A tryptophan in a loop near the start of the target chain stood out at this site, which otherwise combined loops with a largely hydrophobic stretch of helix. The target was a MarR family protein from Chloroflexota, possibly a single domain, and the design was a 71-residue minibinder. All structures and effects below came from computation, and none from experiment.

Target sequence: MAEWSLFTNHANVLLAITRNPDIRLRELAAEVGISERAVKRIVADLERAGYLQRERHGRRNHYQINTEAAVATPIARGVHLGALITALLPMIAQSI

Starting binder: SEEEKRVYRLLIELIKGQKAIHLDRTYRKIDKLDKSDKKERRRLLRLAARIDNVTTKYINYFKSMLKRLEQ

The predicted pose of the binder on its target:
């Protein structure tokens, strides 16, 4: 049982959406290992923070990542979301 | 680019910090265990090894990418 993750659930949701912008909520929940309700809340948090936008396409969402968003933490000053994602994504893909 | 270098430096320092915090926390839990708790001790030692392995892999990757950009 995985009792430790390097990244928060918010980060893992964002990265999973980046890999598959058409991911379904059930798939996203399964990939991150949390409930669909938790995923819905996290997606709303990420949208509210300006990191993504969602569009309803039939029975699923399509996501657009805002790569130009400034990362809203003091330690990441001067870092845009796209640069952070680009640096992280290859390591996440290798793990899976 | 200079932004890419800044990102890799940031990630190295963040993951080094997380490694230190989580390993210290895990070894403190091990130190507090009753000696009869052999299963829990073994579980925590495996957790420490996983933390060390995962964080070292990320740090080494980011260092290699930074080195390539700084040539």
């Amino acid at each position: 049982m995985a009792e430790w993750s390097l990244f928060t659930n918010h980060a893992n949701v964002l990265l999973a959406i980046t890999r598959n912008p058409d991911i379904r909520l059930r798939e996203l929940a399964a990939e991150v290992g949390i409930s669909e309700r938790a995923v819905k809340r996290i997606v709303a948090d990420l949208e509210r923070a300006g990191y993504l936008q969602r569009e309803r396409h039939g029975r699923r969402n399509h996501y657009q990542i805002n790569t130009e968003a400034a990362v809203a933490t003091p330690i990441a000053r001067g870092v845009h979301l796209g640069a952070l994602i680009t640096a992280l994504l290859p390591m996440i893909a290798q793990s899976i | 680019s200079e932004e890419e270098k800044r990102v890799y430096r940031l990630l190295i320092e963040l993951i080094k910090g997380q490694k230190a915090i989580h390993l210290d926390r895990t070894y403190r839990k091990i130190d507090k265990l009753d000696k009869s708790d052999k299963k829990e001790r073994r579980r925590l030692l495996r957790l420490a090894a996983r933390i060390d392995n995962v964080t070292t892999k990320y740090i080494n990757y980011f260092k290699s990418m930074l080195k390539r950009l700084e040539q």

That tryptophan, target W4, lay against binder H22 on helix 1 and L47, I51, V54 and T55 on helix 2. Binder V7, Y8 and L11 covered the target's helical surface from A83 to L88, while binder E3 hydrogen-bonded to target H80. Every change was made to the binder, starting from the best design so far.

Step 1 was R6Q+F62N, and predicted binding was far better than that of the starting design. On helix 1, R6 had hydrogen-bonded to the backbone of target G78, whereas Q6 only grazed target R77 and V79. On helix 2, F62 had brushed target A87, L88 and M91, and N62 brushed only M91. Elsewhere, binder I15, Q18 and Y61 gained packing on target M91, L6 and Q94, respectively, while binder L14 and Y58 lost some. The helices may have settled more favorably, since the new side chains explained little themselves. Both changes were carried forward.

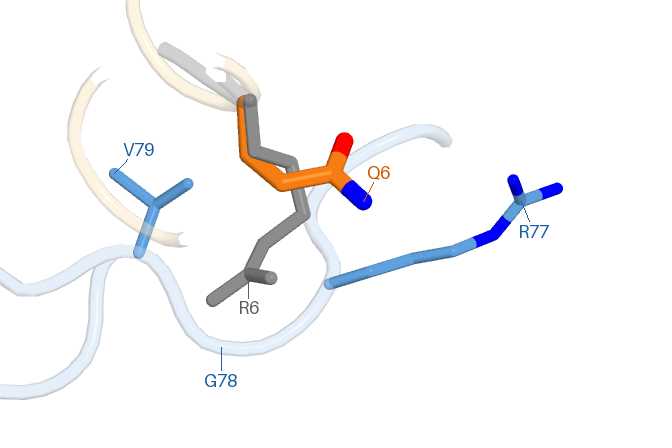
R6Q beside target R77, G78 and V79, with the old side chain gray, the new one orange and the target's residues blue. Throughout, dashed lines are the polar contacts of just the one model drawn; a bond that most other predictions lack is treated as absent in the text.

With R43F+R50E in step 2, modelled binding weakened sharply. Both helix 2 arginines had formed salt bridges with target E3, and the variant could not be placed reliably. Phenylalanine carries no charge and glutamate would repel that acid, so lost charge pairing was a plausible cause.

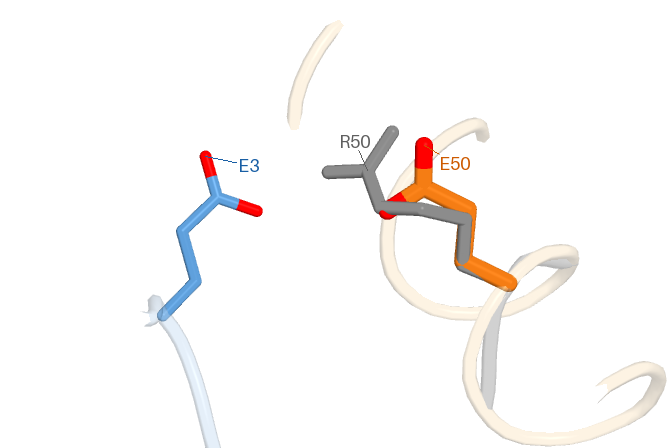
R50E near target E3, overlaid on the earlier design's pose.

In step 3, the I51L+K57V variant looked like a much worse binder in the prediction. On helix 2, I51 had rested against target W4 and K57 against target I96. No dependable complex emerged. Leucine branches differently from isoleucine and may have fitted the tryptophan poorly, while valine may have been too short to reach I96.

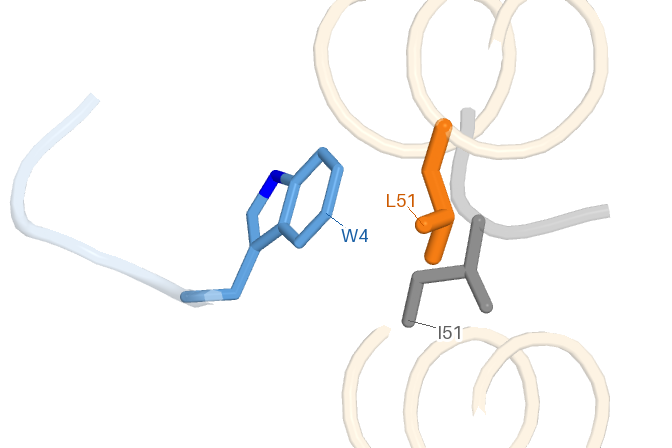
I51L next to target W4.

For step 4, T55W+Y61V, the computed strength of binding shrank greatly. These helix 2 positions had touched the target at W4 (T55) and at M91 and Q94 (Y61). The variant's position was uncertain, but a bulky tryptophan could have crowded W4, and valine offered much less surface than a tyrosine ring.

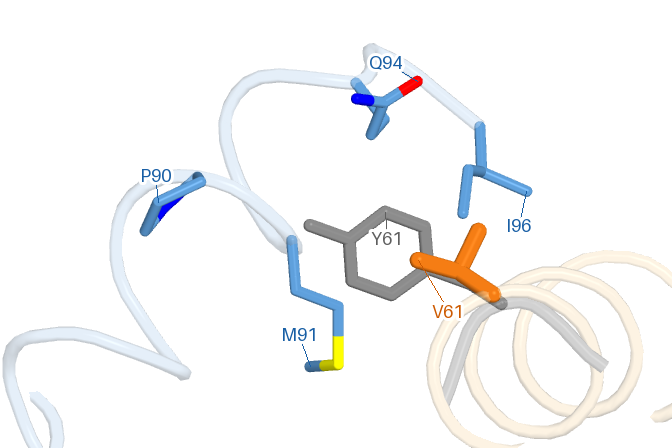
Y61V with target P90, M91, Q94 and I96, superimposed on the earlier design's pose.

Step 5, R43L+N62W, seemed to diminish predicted affinity severely. Leucine could not replace the R43 salt bridge to target E3, and tryptophan put a large ring where N62 had only skimmed target M91. Either helix 2 change could have mattered, and the model gave no trustworthy arrangement to inspect.

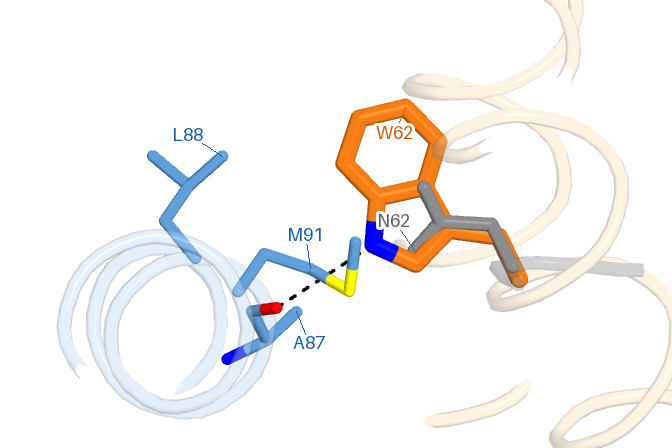
N62W alongside target A87, L88 and M91.

In a word, the prediction for step 6, Q6M+V54M, was worse, and by a wide margin. Q6 on helix 1 had hardly met target R77 and V79, while V54 on helix 2 had leaned on target W4. The binder found no convincing placement. A long methionine may not have fitted where the compact valine had sat.

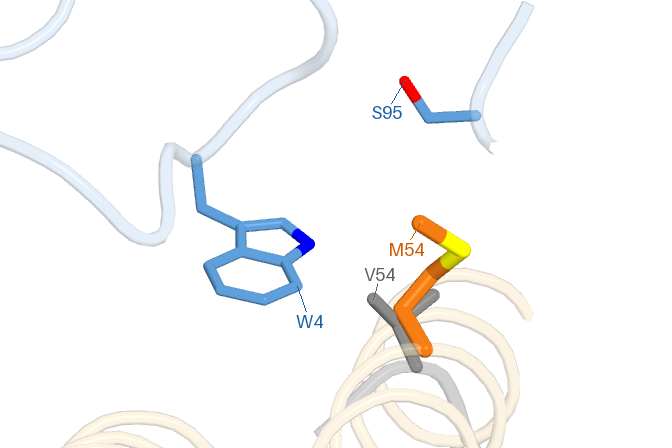
V54M with target W4 and S95.

After L11I+Q18R in step 7, predicted binding was better than that of the best design so far. On helix 1, I11 kept leucine's contacts with target L84 and L88. Q18 had simply lain against target L6, but R18 hydrogen-bonded to the backbone of target S5, L6 and F7 and packed along L6 through T8. Arginine's long reach and multiple donors suit the exposed carbonyls of a loop, making it the likelier contributor, though it was not tested alone. Binder Q6, L10 and E13 also gained packing, while L47 left target W4. Both changes were kept.

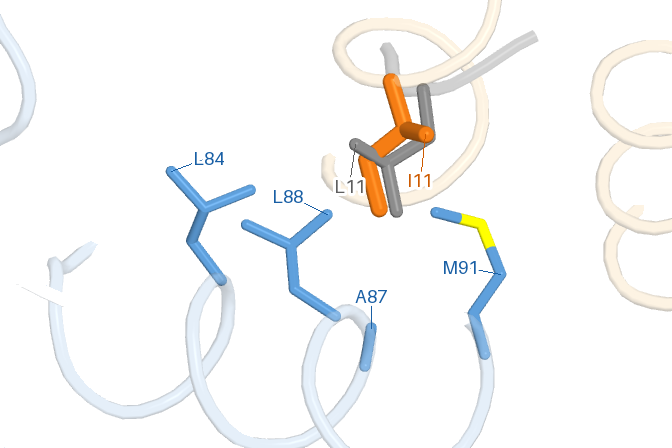
L11I among target L84, A87, L88 and M91.

With L10E+R43K in step 8, computed binding fell steeply. L10 on helix 1 had nestled against target T73, I75 and L84. E10 touched target I75 and A76 and hydrogen-bonded to the A76 backbone, but that probably did not repay placing a charge in a hydrophobic patch. On helix 2, K43 kept the positive charge yet lost the salt bridge to target E3.

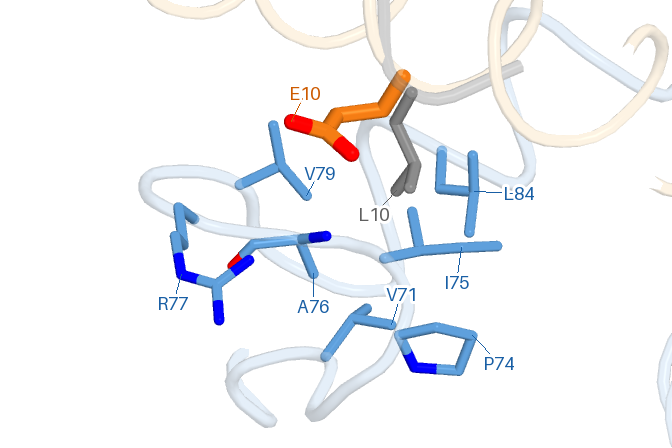
L10E amid target V71, P74, I75, A76, R77, V79 and L84.

The E3Q+R43K variant of step 9 was modelled as a far poorer binder. Binder E3, early in helix 1, had hydrogen-bonded to both the side chain and backbone of target H80 and packed against target V79 and A83. No reliable structure resulted. Neutral glutamine may have held H80 less well, but the lysine, which had missed target E3 in step 8, clouded the attribution.

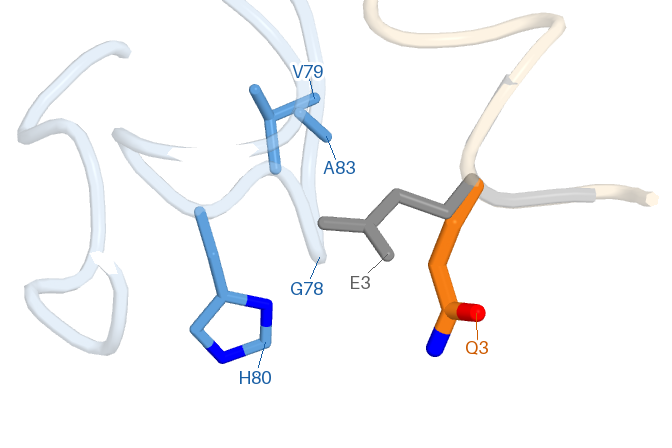
E3Q by target G78, V79, H80 and A83, laid over the earlier design's pose.

For L10N+E13D in step 10, the expected strength of binding dropped a long way. Both helix 1 residues had contacted target I75, with L10 also reaching target T73 and L84. The model could not settle on a complex. Short, polar replacements presumably left this hydrophobic patch poorly covered.

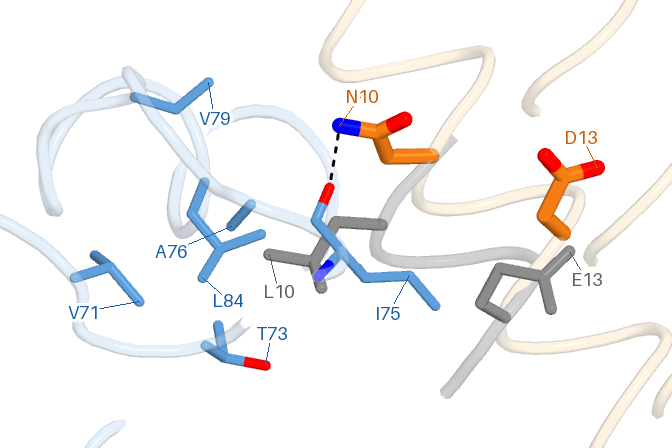
L10N and E13D with target V71, T73, I75, A76, V79 and L84.

Step 11, K57R+Y61A, seemed to reduce affinity in the model. On helix 2, K57 had touched target I96 and Y61 had covered target M91, but neither replacement kept a steady contact. Binder Y58 also lost target I96. Removing the ring may have loosened this whole end of the interface.

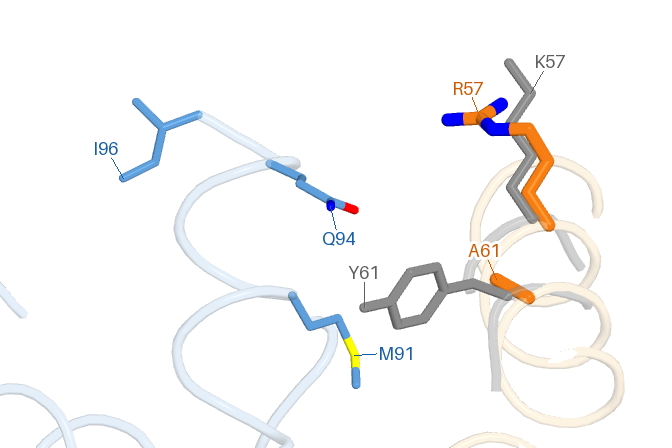
Y61A and K57R near target M91, Q94 and I96.

The computed verdict on step 12, E3D+I51L, was much worse. Aspartate shortened the helix 1 side chain that reached target H80, and leucine again reshaped the helix 2 contact with target W4. The binder's placement was unresolved, so a poor fit at either spot remained an inference.

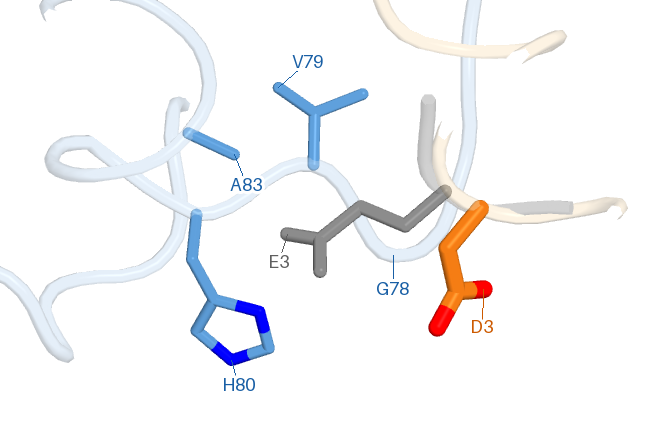
E3D beside target G78, V79, H80 and A83.

After Y58F+Y61L in step 13, modelled binding was worse than that of the best design so far. On helix 2, F58 retained target L6 and M91 but traded I96 for S95. L61 gave up target M91 and only grazed Q94. Alongside the valine and alanine variants, this suggested that position 61 benefited from a broad ring.

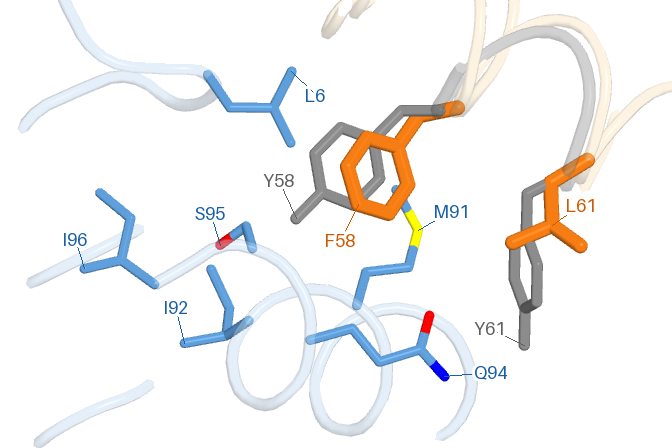
Y58F and Y61L with target L6, M91, I92, Q94, S95 and I96.

With L47W+R50L in step 14, predicted binding weakened drastically. On helix 2, L47 had rested on target E3, while R50 by then only brushed target W4. No credible complex was obtained. Extra bulk and less positive charge near the target's glutamate could both have been unfavorable.

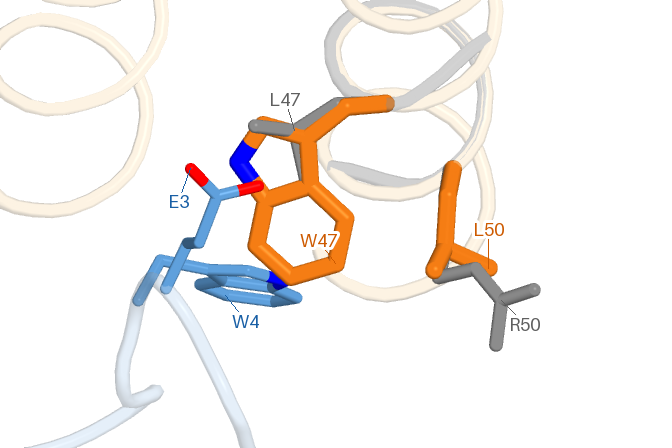
L47W and R50L near target E3 and W4, overlaid on the earlier design's pose.

In step 15, I15T+R18K looked like a much weaker binder by computation. On helix 1, I15 had packed against target L6 and M91, and R18 had bonded to the target backbone from S5 to F7. The variant had no well-defined position. Threonine offers less hydrophobic surface, and lysine's single amine probably could not span the loop as arginine's guanidinium had.

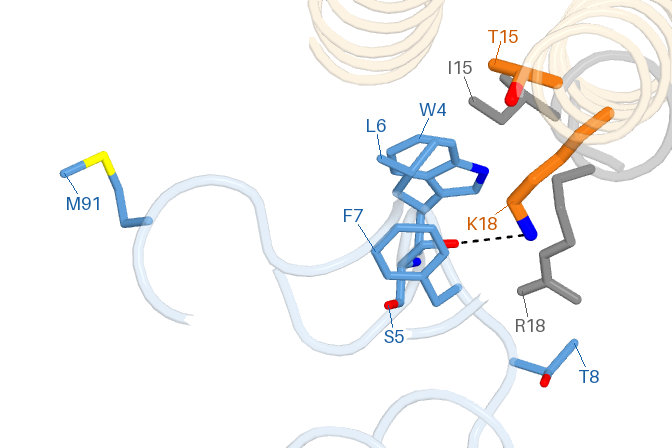
R18K and I15T with target W4, S5, L6, F7, T8 and M91.

For K57R+M65K in step 16, the predicted strength of binding grew. On helix 2, R57 kept lysine's packing on target I96 and added a hydrogen bond to its backbone, and binder Y61 now reached I96 too. Position 65 had no steady target contact before or after, though an indirect effect was possible. K57R had made no such bond when paired with Y61A, suggesting that it needed the tyrosine nearby. Binder I15 lost target M91 and R18 lost its packing on target L6, as in steps 11 and 13, so those losses evidently did not decide the outcome. Both changes were carried forward.

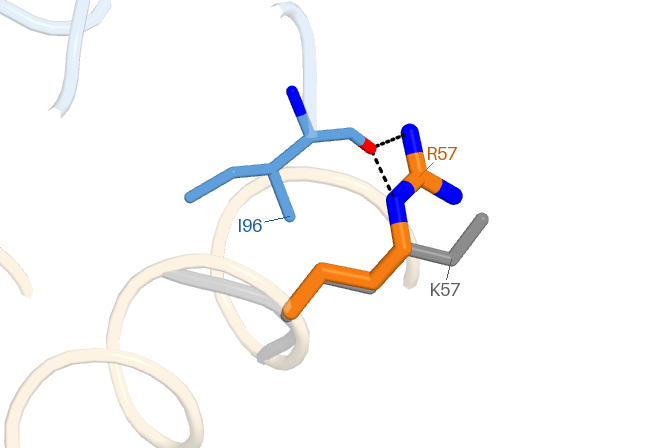
K57R next to target I96.

Step 17, L10H+R18K, seemed to cut modelled affinity heavily. Histidine put a polar ring where L10 had met target T73, I75 and L84, and lysine again replaced the arginine bonded to the target's S5 to F7 backbone. With no dependable structure, these helix 1 effects could not be separated, though both echoed earlier losses.

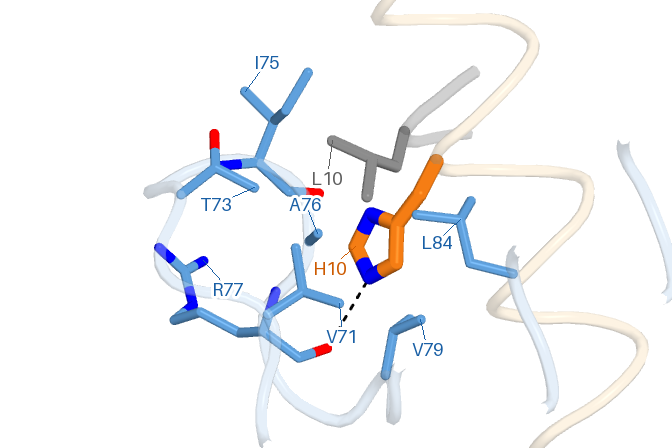
L10H among target V71, T73, I75, A76, R77, V79 and L84.

Summed up in a word, step 18, R9F+L47R, was predicted to be neutral. On helix 1, R9 had made no lasting target contact, whereas F9 packed against target I75. On helix 2, R47 kept leucine's contact with target E3 and added a salt bridge. The contacts did not explain why these additions brought no clear gain, and the pair was not kept.

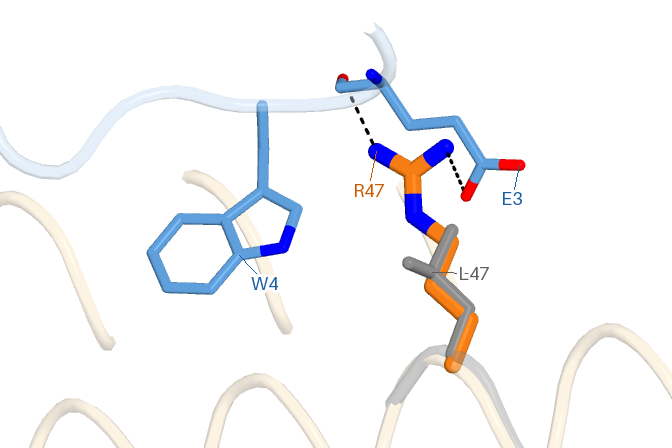
L47R beside target E3 and W4.

After E3D+K29R in step 19, computed binding was worse than that of the best design so far. On helix 1, binder D3 lost glutamate's hydrogen bonds to target H80 and its packing on A83, probably because it was too short. R29, farther along that helix, turned a glancing contact with target E3 into a salt bridge, which apparently did not compensate.

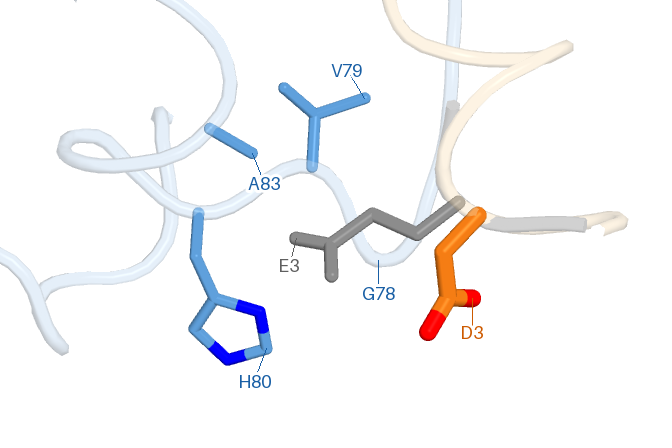
E3D with target G78, V79, H80 and A83.

The best design overall came from step 16 and carried R6Q+L11I+Q18R+K57R+F62N+M65K. It was predicted to bind far better than the start, with a confidently modelled interface.

Final binder: SEEEKQVYRLIIELIKGRKAIHLDRTYRKIDKLDKSDKKERRRLLRLAARIDNVTTRYINYNKSKLKRLEQ

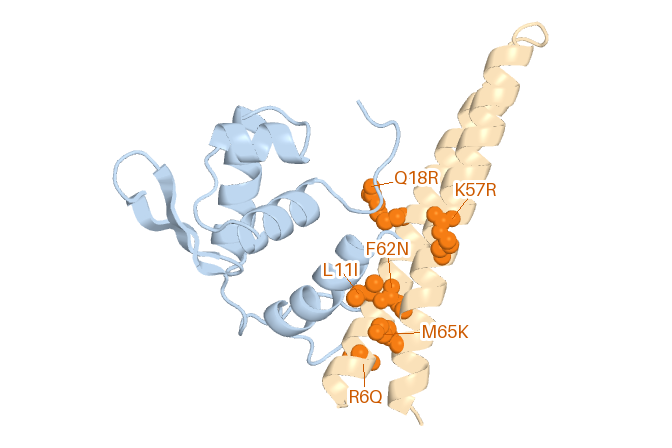
The whole final complex, with the target pale blue, the binder pale orange and the side chains that differ from the start as orange spheres.

The predictions favored a hydrophobic center, with binder V7, Y8, L10 and I11 covering target I75, V79 and the helix from A83 to L88, and I15 against target L6. Around target W4 they favored binder H22 and the compact, branched I51, V54 and T55. Binder Y58 and Y61 supplied rings against target M91 and I96. The favored polar anchors were long side chains: glutamate at binder position 3 for target H80, arginine at 18 for the backbone from target S5 to F7, arginine at 43 for target E3, and arginine at 57 for the target I96 backbone.

They disfavored polar residues at binder position 10, smaller side chains at 61, and enlarged or reshaped ones around target W4. Even conservative swaps, aspartate or glutamine at 3 and lysine at 18 or 43, appeared only in variants predicted to bind worse, and additional salt bridges to target E3 brought no evident gain. Because every step paired two changes, these preferences remained inferences, firmest where the same position was changed repeatedly.